The site on this bacterial thioredoxin posed a familiar chemical problem: nonpolar and charged groups lay side by side, and an antibody Fv had to cover the first without leaving the second short of water or partners. Every structure and binding outcome described here came from computation, and none from measurement.

Target: MAIEVTNDSFQETLGANDLVLVDFWAPWCGPCKAMLPRLEELSTKVEGKAVVAKCNVDESPAPAQQYGVRSIPTLILFKKGQAVEQWVGVQEVATLEEKILSHSA

Starting Fv: VH: EVQLVQSGRGLVRPGGSLRLSCAASGFTFSKHLMSWVRQGPGMGLEWVSTITKSGLFIYYVDSVKGRFTISRDNSKDTLFLHMTSLRAEDTAVYYCAKTDEKKEDLLAMDSWGQGTLVTVSS VL: DIVMTQSPSTLSASVGDRVTITCRASQSVDDDLAWYQQKPGKAPKLLMYKASTLQTGVPSRFSGSGSGTEFTLTISSLQTDDFATYYCQKYDDPPFTFGPGTKVEIK

In silico complex, binder last:
Amino acid sequence: MAIEVTNDSFQETLGANDLVLVDFWAPWCGPCKAMLPRLEELSTKVEGKAVVAKCNVDESPAPAQQYGVRSIPTLILFKKGQAVEQWVGVQEVATLEEKILSHSA
Amino acid sequence: EVQLVQSGRGLVRPGGSLRLSCAASGFTFSKHLMSWVRQGPGMGLEWVSTITKSGLFIYYVDSVKGRFTISRDNSKDTLFLHMTSLRAEDTAVYYCAKTDEKKEDLLAMDSWGQGTLVTVSS
Amino acid sequence: DIVMTQSPSTLSASVGDRVTITCRASQSVDDDLAWYQQKPGKAPKLLMYKASTLQTGVPSRFSGSGSGTEFTLTISSLQTDDFATYYCQKYDDPPFTFGPGTKVEIK
């Protein structure tokens, strides 16, 4: 299950986990809502290898601002707290899973 | 109770600039997305721009991209539209509008300002 | 971009008539559709959102239906206060485009 990260928990989540995929989203963003069920599917497929997270940019704008997110949905894969991959727009689960697994080796 | 009071200049030549303002009261301004909508003489409504609660994300209709800048000052409960490189087709009444506070993807505009006429004429 | 259309563009009716206005989107907007009423010289007023949810203070003679690409606004018994122009608007994703409007006039 994808976890929610906030202004306060974002850095803790990155520090506590080797691989974290963060989806930056908002409730008023139609394409973002299309990603939500895909994040849940992905979370199941990568359980034990990566944390799948979502960050609501309306409630918690600071992480999006820190990482220069200018459009949503945007997904950023963090390895050991560093951004290593980024996607803009709706993504397929297989695409995200492949990249997560490539970084987990 | 909810009020959106608009000000700004009304007459400008092509290529000119104008800044519109919209002062809010009667609600928590920082909790609402804000929009500008315009209506040309005898024309329908045209959405112009929307700015998110924090101002982090901004959207424009294609015809004004690069010429118009929406902004907000949440400490003063004020919305702005800075218009540059104005053209005759920008002539319209400009309305500011607020969304409902409901967070579940509701972007309907439940309160509107009185409108500001902007005339772009050579 | 999603194109919004409305029909009819103009409608003549009498007090007491049942009036139906149609709004169409070129692609699905789910139920993210609002209806507005505008009288001459005045700002628009929100009537409905989420295709069928009545805004607070709007008379129950107004109703809405539809989802996806086709939506209707119905006035069950037209009153003198209802002569106005009606606009639909999609708000599923930017751009938040309005329909071209339907003017309801006295017959």

Antibody residues carry H: for the heavy chain or L: for the light chain, and unprefixed residues belong to thioredoxin. Numbering is sequential along each chain.

At the outset, H:Leu33, H:Thr52 and H:Tyr59 gathered around Trp28, while H:Phe57 lay against Val57 and the loop from Val69 to Ile72. This Fv was the first parent sequence, and a variant took over that role only by outperforming its parent.

## Variant 1

Together, H:Lys103Asp and L:Pro94Ile were predicted to be helpful. In CDR-L3, the proline had made no lasting contact, whereas isoleucine rested against Trp28, plausibly burying more of its indole ring. The CDR-H3 swap gave up only a glancing touch on Pro27. Hydrogen bonds also appeared from H:Glu104 to Asn56 and from L:Asp93 to the Gly30 backbone. Neither swap could be credited alone, and both entered the parent sequence.

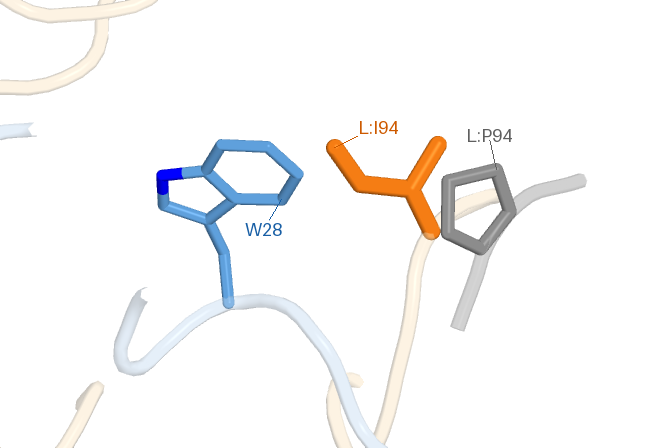
L:Pro94Ile beside Trp28, with the old side chain in gray, the new one in orange and the target in blue. Throughout, dashed lines are the polar contacts of just the one model drawn; the text goes by what most predictions agree on, which may be fewer bonds.

## Variant 2

The CDR-H2 swaps H:Ser54Asn and H:Phe57Leu were predicted to be harmful. Asparagine kept the Pro61 contact and added a hydrogen bond to the Val57 backbone. Leucine retained Trp28 and Arg70 but exchanged Val57 and Ser71 for Ile72. Losing the broad aromatic face may have outweighed the new bond.

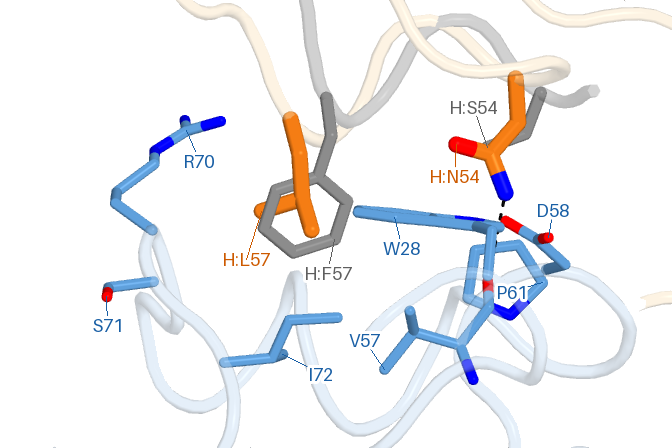
H:Phe57Leu and H:Ser54Asn among Trp28, Val57, Pro61 and Arg70 to Ile72.

## Variant 3

Introducing H:Leu33Pro and H:Ser54Pro was predicted to be severely damaging. The old residues had touched Trp28 and Pro61, respectively, but the variant could not be placed reliably on the target. Proline restricts the backbone and removes an amide hydrogen, so either swap might have distorted its loop.

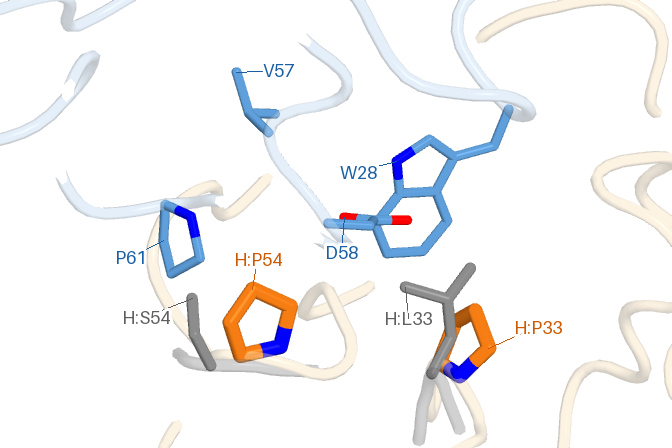
H:Ser54Pro and H:Leu33Pro with Trp28, Val57, Asp58 and Pro61.

## Variant 4

H:Glu101Lys with L:Asp93Phe was predicted to be tolerated, without gain, and the parent sequence stood. Lysine removed a negative charge near Asp58 and Glu59 but found no stable partner. Phenylalanine spread across Trp28, Cys29, Gly30 and Lys33 at the cost of the hydrogen bond to Gly30. Gains and losses may have cancelled.

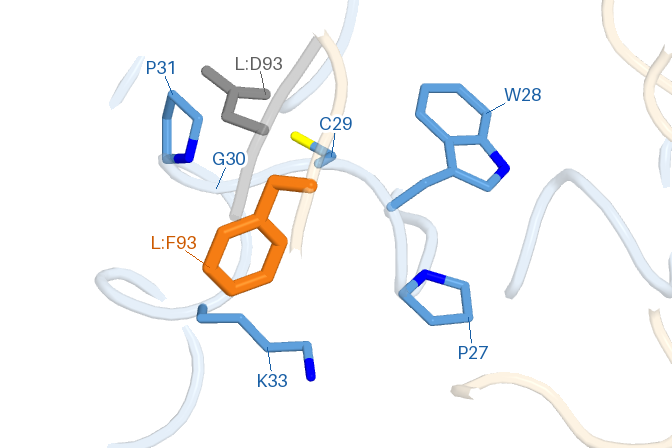
L:Asp93Phe beside Pro27 to Pro31 and Lys33.

## Variant 5

Pairing H:Phe57Tyr with L:Ile94Val was predicted to be damaging. Tyrosine formed a hydrogen bond to the Val69 backbone and lost Ser71, while the shorter valine only grazed Trp28. A hydroxyl must shed water to enter an interface, so its bond may have repaid too little to offset the thinner packing.

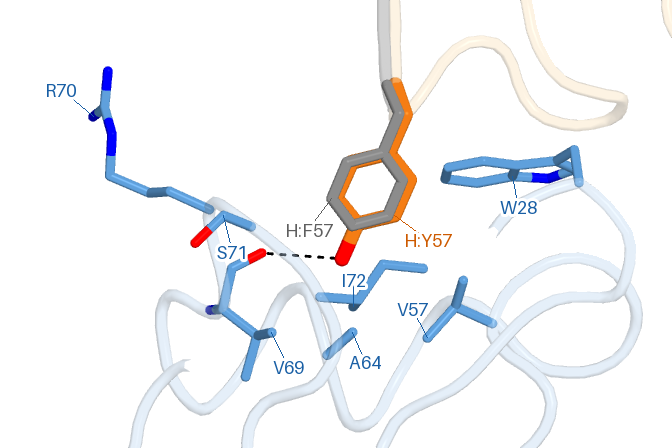
H:Phe57Tyr among Trp28, Val57 and Val69 to Ile72.

## Variant 6

When H:Glu104Val accompanied L:Ile94Val, the result was predicted to be harmful. H:Val104 escaped the like charge of Glu4 and met Pro27, but surrendered the Trp25 contact and the Asn56 hydrogen bond. L:Val94 again scarcely reached Trp28, making it a shared suspect in both setbacks, though it was never tried alone.

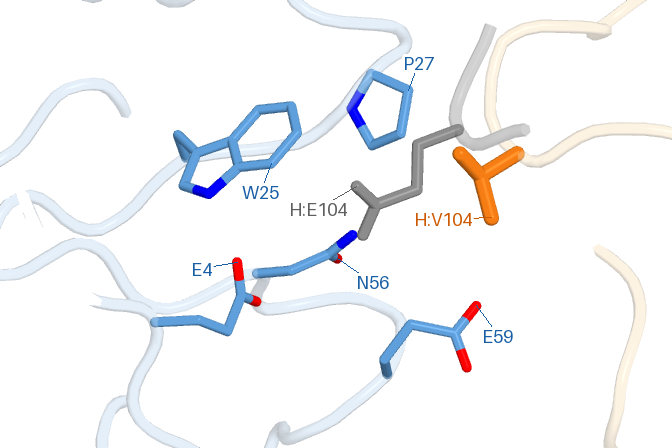
H:Glu104Val with Glu4, Trp25, Pro27 and Asn56.

## Variant 7

H:Thr52Lys and L:Asp92Trp were jointly predicted to be very harmful. Threonine had sat against Trp28, and aspartate had brushed Trp28, Gly30 and Lys33. No trustworthy complex emerged to show new contacts. A long, charged lysine might have fitted poorly beside the indole, although the added tryptophan could also have crowded the interface.

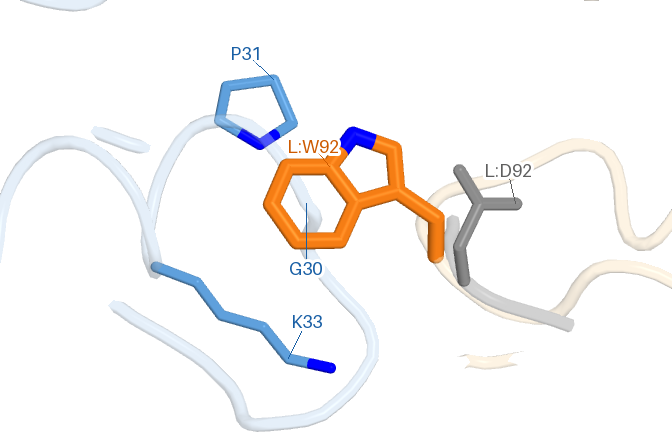
L:Asp92Trp near Gly30, Pro31 and Lys33.

## Variant 8

The combination of H:Thr52Ile and H:Leu56Met was predicted to be strongly damaging. Isoleucine still touched Trp28, and methionine kept Gln65 while trading Pro61 for Ala64. These modest shifts did not explain so large a loss.

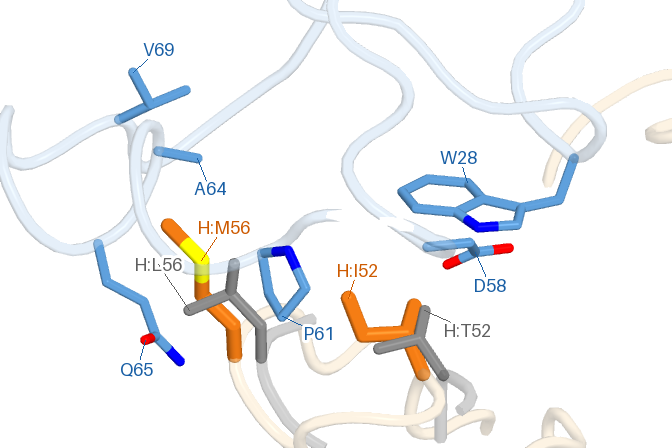
H:Leu56Met and H:Thr52Ile with Trp28, Pro61, Ala64 and Gln65.

## Variant 9

H:Leu56Phe plus H:Asp105Asn was predicted to be highly harmful. Phenylalanine met Ala64 and Gln65 in place of Pro61 and Gln65, while asparagine, like the aspartate before it, remained marginal. Elsewhere, H:Ser54 also left Pro61, and H:Glu104 left Trp25. The larger ring may have unseated CDR-H2 from the helix bearing Pro61.

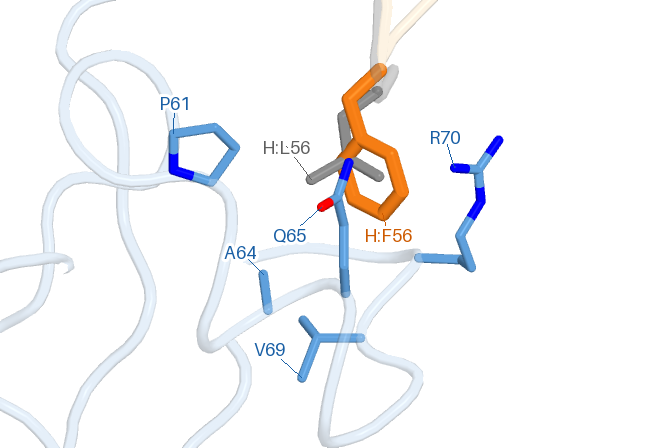
H:Leu56Phe beside Pro61, Ala64 and Gln65.

## Variant 10

Making H:Tyr59Glu and H:Glu104Tyr together was predicted to be damaging. The first swap removed an aromatic neighbor of Trp28 and supplied no contact in return. The second replaced the interactions with Trp25 and Asn56 by packing against Glu59. Either loss could have outweighed the accompanying relief of charge repulsion.

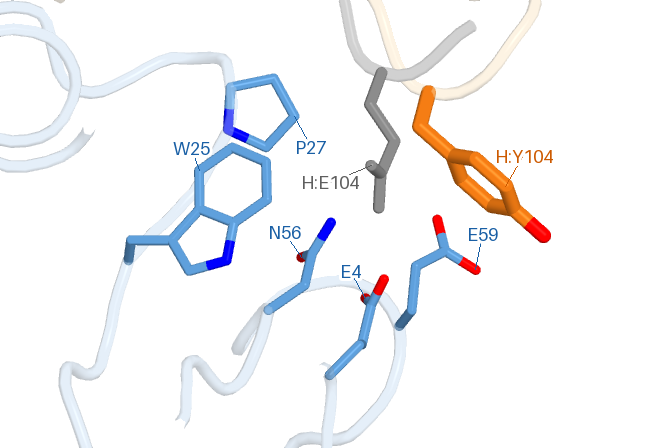
H:Glu104Tyr with Glu4, Trp25, Asn56 and Glu59.

## Variant 11

H:Leu56Met, combined with the reversion L:Ile94Pro, was predicted to be harmful. Methionine kept Pro61 and Gln65 and added Ala64, and this time proline reached Trp28 as isoleucine had. The contacts therefore offered no clear cause.

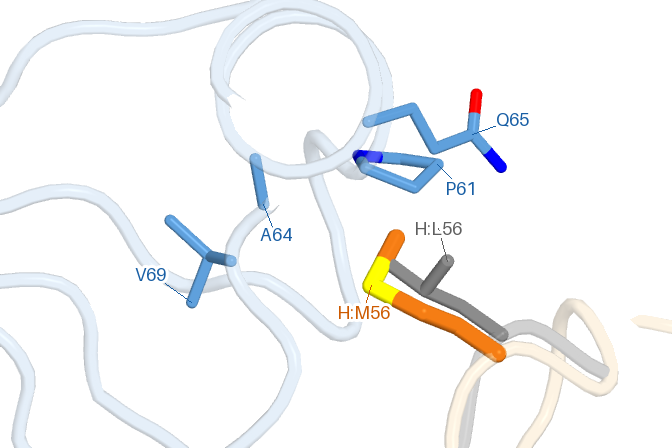
H:Leu56Met near Pro61, Ala64, Gln65 and Val69.

## Variant 12

As a pair, H:Thr52Val and H:Ile58Thr were predicted to be damaging. Valine preserved the Trp28 contact, and neither residue at H:58 engaged the target steadily. Because valine resembles threonine in shape, the missing hydroxyl may have mattered, but an indirect effect of H:Thr58 on the loop was also possible.

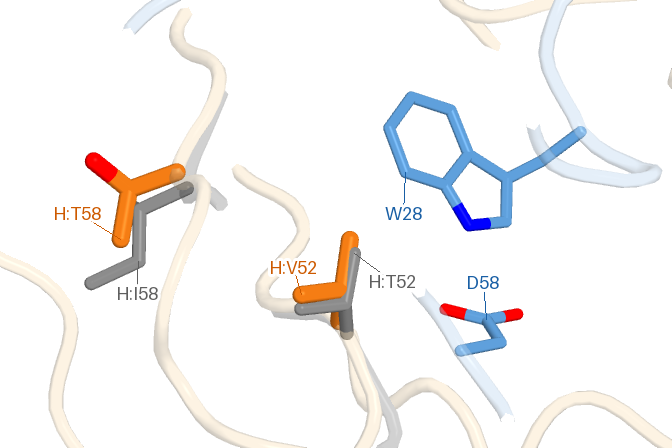
H:Thr52Val and H:Ile58Thr with Trp28 and Asp58.

## Variant 13

H:Lys53Gly with H:Asp105Glu was predicted to be highly advantageous. Glycine gave up the lysine's packing against Asp58 and its salt bridge to Glu59, while H:Glu105 merely skimmed Pro27. Elsewhere, H:Glu101 settled against Asp58 and the L:Asp92 backbone gained a hydrogen bond to Lys33, but H:Glu104 lost its bond to Asn56 and L:Ile94 its packing against Trp28.

These contacts did not account for the size of the gain. Glycine's small size and backbone freedom may have let the loops seat differently, although its contribution was not isolated. Both swaps joined the parent sequence.

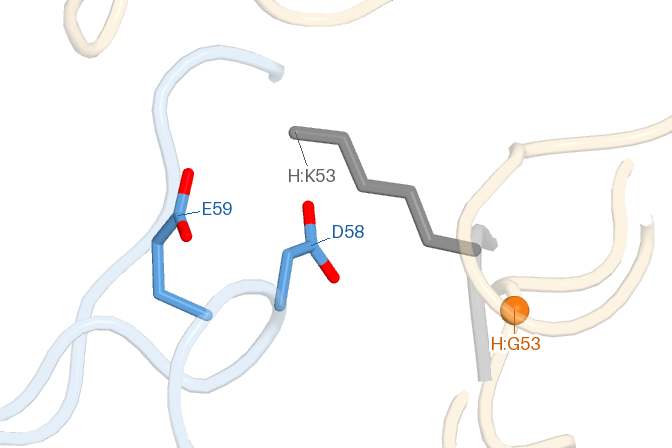
H:Lys53Gly beside Asp58 and Glu59.

## Variant 14

In the new parent sequence, H:Leu33Gly and H:Thr52Ser were predicted to be severely harmful. Both original side chains had bordered Trp28, and trimming them left no dependable model of the complex. Serine retained a hydroxyl, so lost bulk around the indole was a plausible cause.

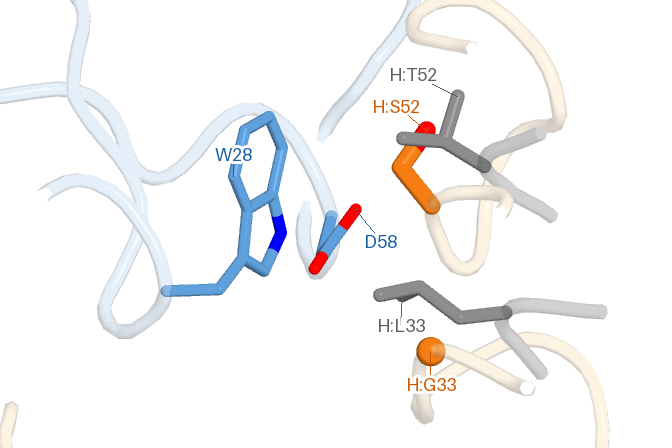
H:Thr52Ser and H:Leu33Gly with Trp28 and Asp58.

## Variant 15

The CDR-H3 swaps H:Glu104Gly and H:Leu107Ser were predicted to be harmless, but brought no gain and were not retained. Glycine gave up close packing against Trp25 while removing a like charge near Glu4, and H:107 had no lasting target contact before or after. New contacts from H:Glu101 to Asn56 and from H:Leu106 to Pro27 may have compensated.

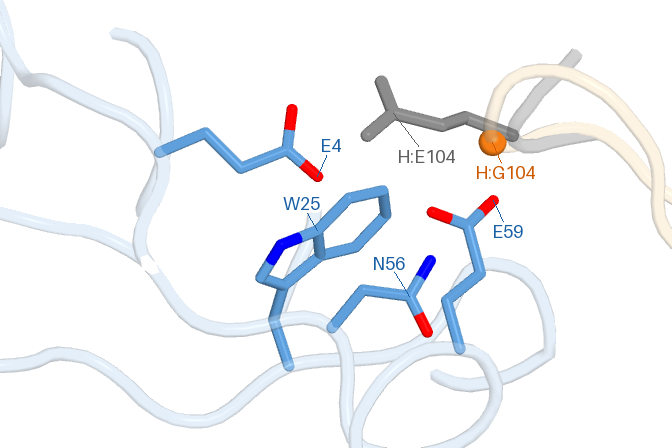
H:Glu104Gly with Glu4, Trp25, Asn56 and Glu59.

## The resulting design

Variant 13 was the best overall, with predicted binding far better than at the start. It carried H:Lys53Gly, H:Lys103Asp, H:Asp105Glu and L:Pro94Ile.

Final Fv: VH: EVQLVQSGRGLVRPGGSLRLSCAASGFTFSKHLMSWVRQGPGMGLEWVSTITGSGLFIYYVDSVKGRFTISRDNSKDTLFLHMTSLRAEDTAVYYCAKTDEKDEELLAMDSWGQGTLVTVSS VL: DIVMTQSPSTLSASVGDRVTITCRASQSVDDDLAWYQQKPGKAPKLLMYKASTLQTGVPSRFSGSGSGTEFTLTISSLQTDDFATYYCQKYDDIPFTFGPGTKVEIK

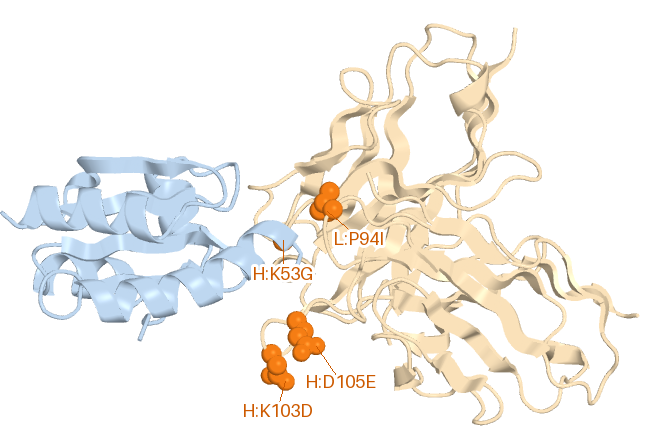
The final complex, with thioredoxin in pale blue, the Fv in pale orange and the side chains that differ from the start as orange spheres.

The predictions favored a largely nonpolar enclosure for Trp28, built from aliphatic H:Leu33 and H:Leu106, compact H:Thr52, and aromatic H:Phe57, H:Tyr59 and L:Phe96. H:Phe57 also covered Val57 and Val69 to Ile72, while small H:Ser54 and branched H:Leu56 suited the helix at Pro61. The light chain supplied polar anchors: hydrogen bonds from L:Asp92, L:Asp93 and the L:Ile94 backbone, and a salt bridge from L:Asp32 to Lys33.

Near the acidic Asp58 and Glu59, the favored design had glycine at H:53 and needed no salt bridge, and H:101 and H:104 each tolerated some change. The predictions disfavored variants that replaced H:Leu33, H:Thr52, H:Leu56, H:Phe57 or H:Tyr59, or shortened L:Ile94, even when a hydrogen bond was gained. Since all swaps came in pairs, these preferences remained inferences, best supported where setbacks recurred, as at H:Thr52 and H:Leu56.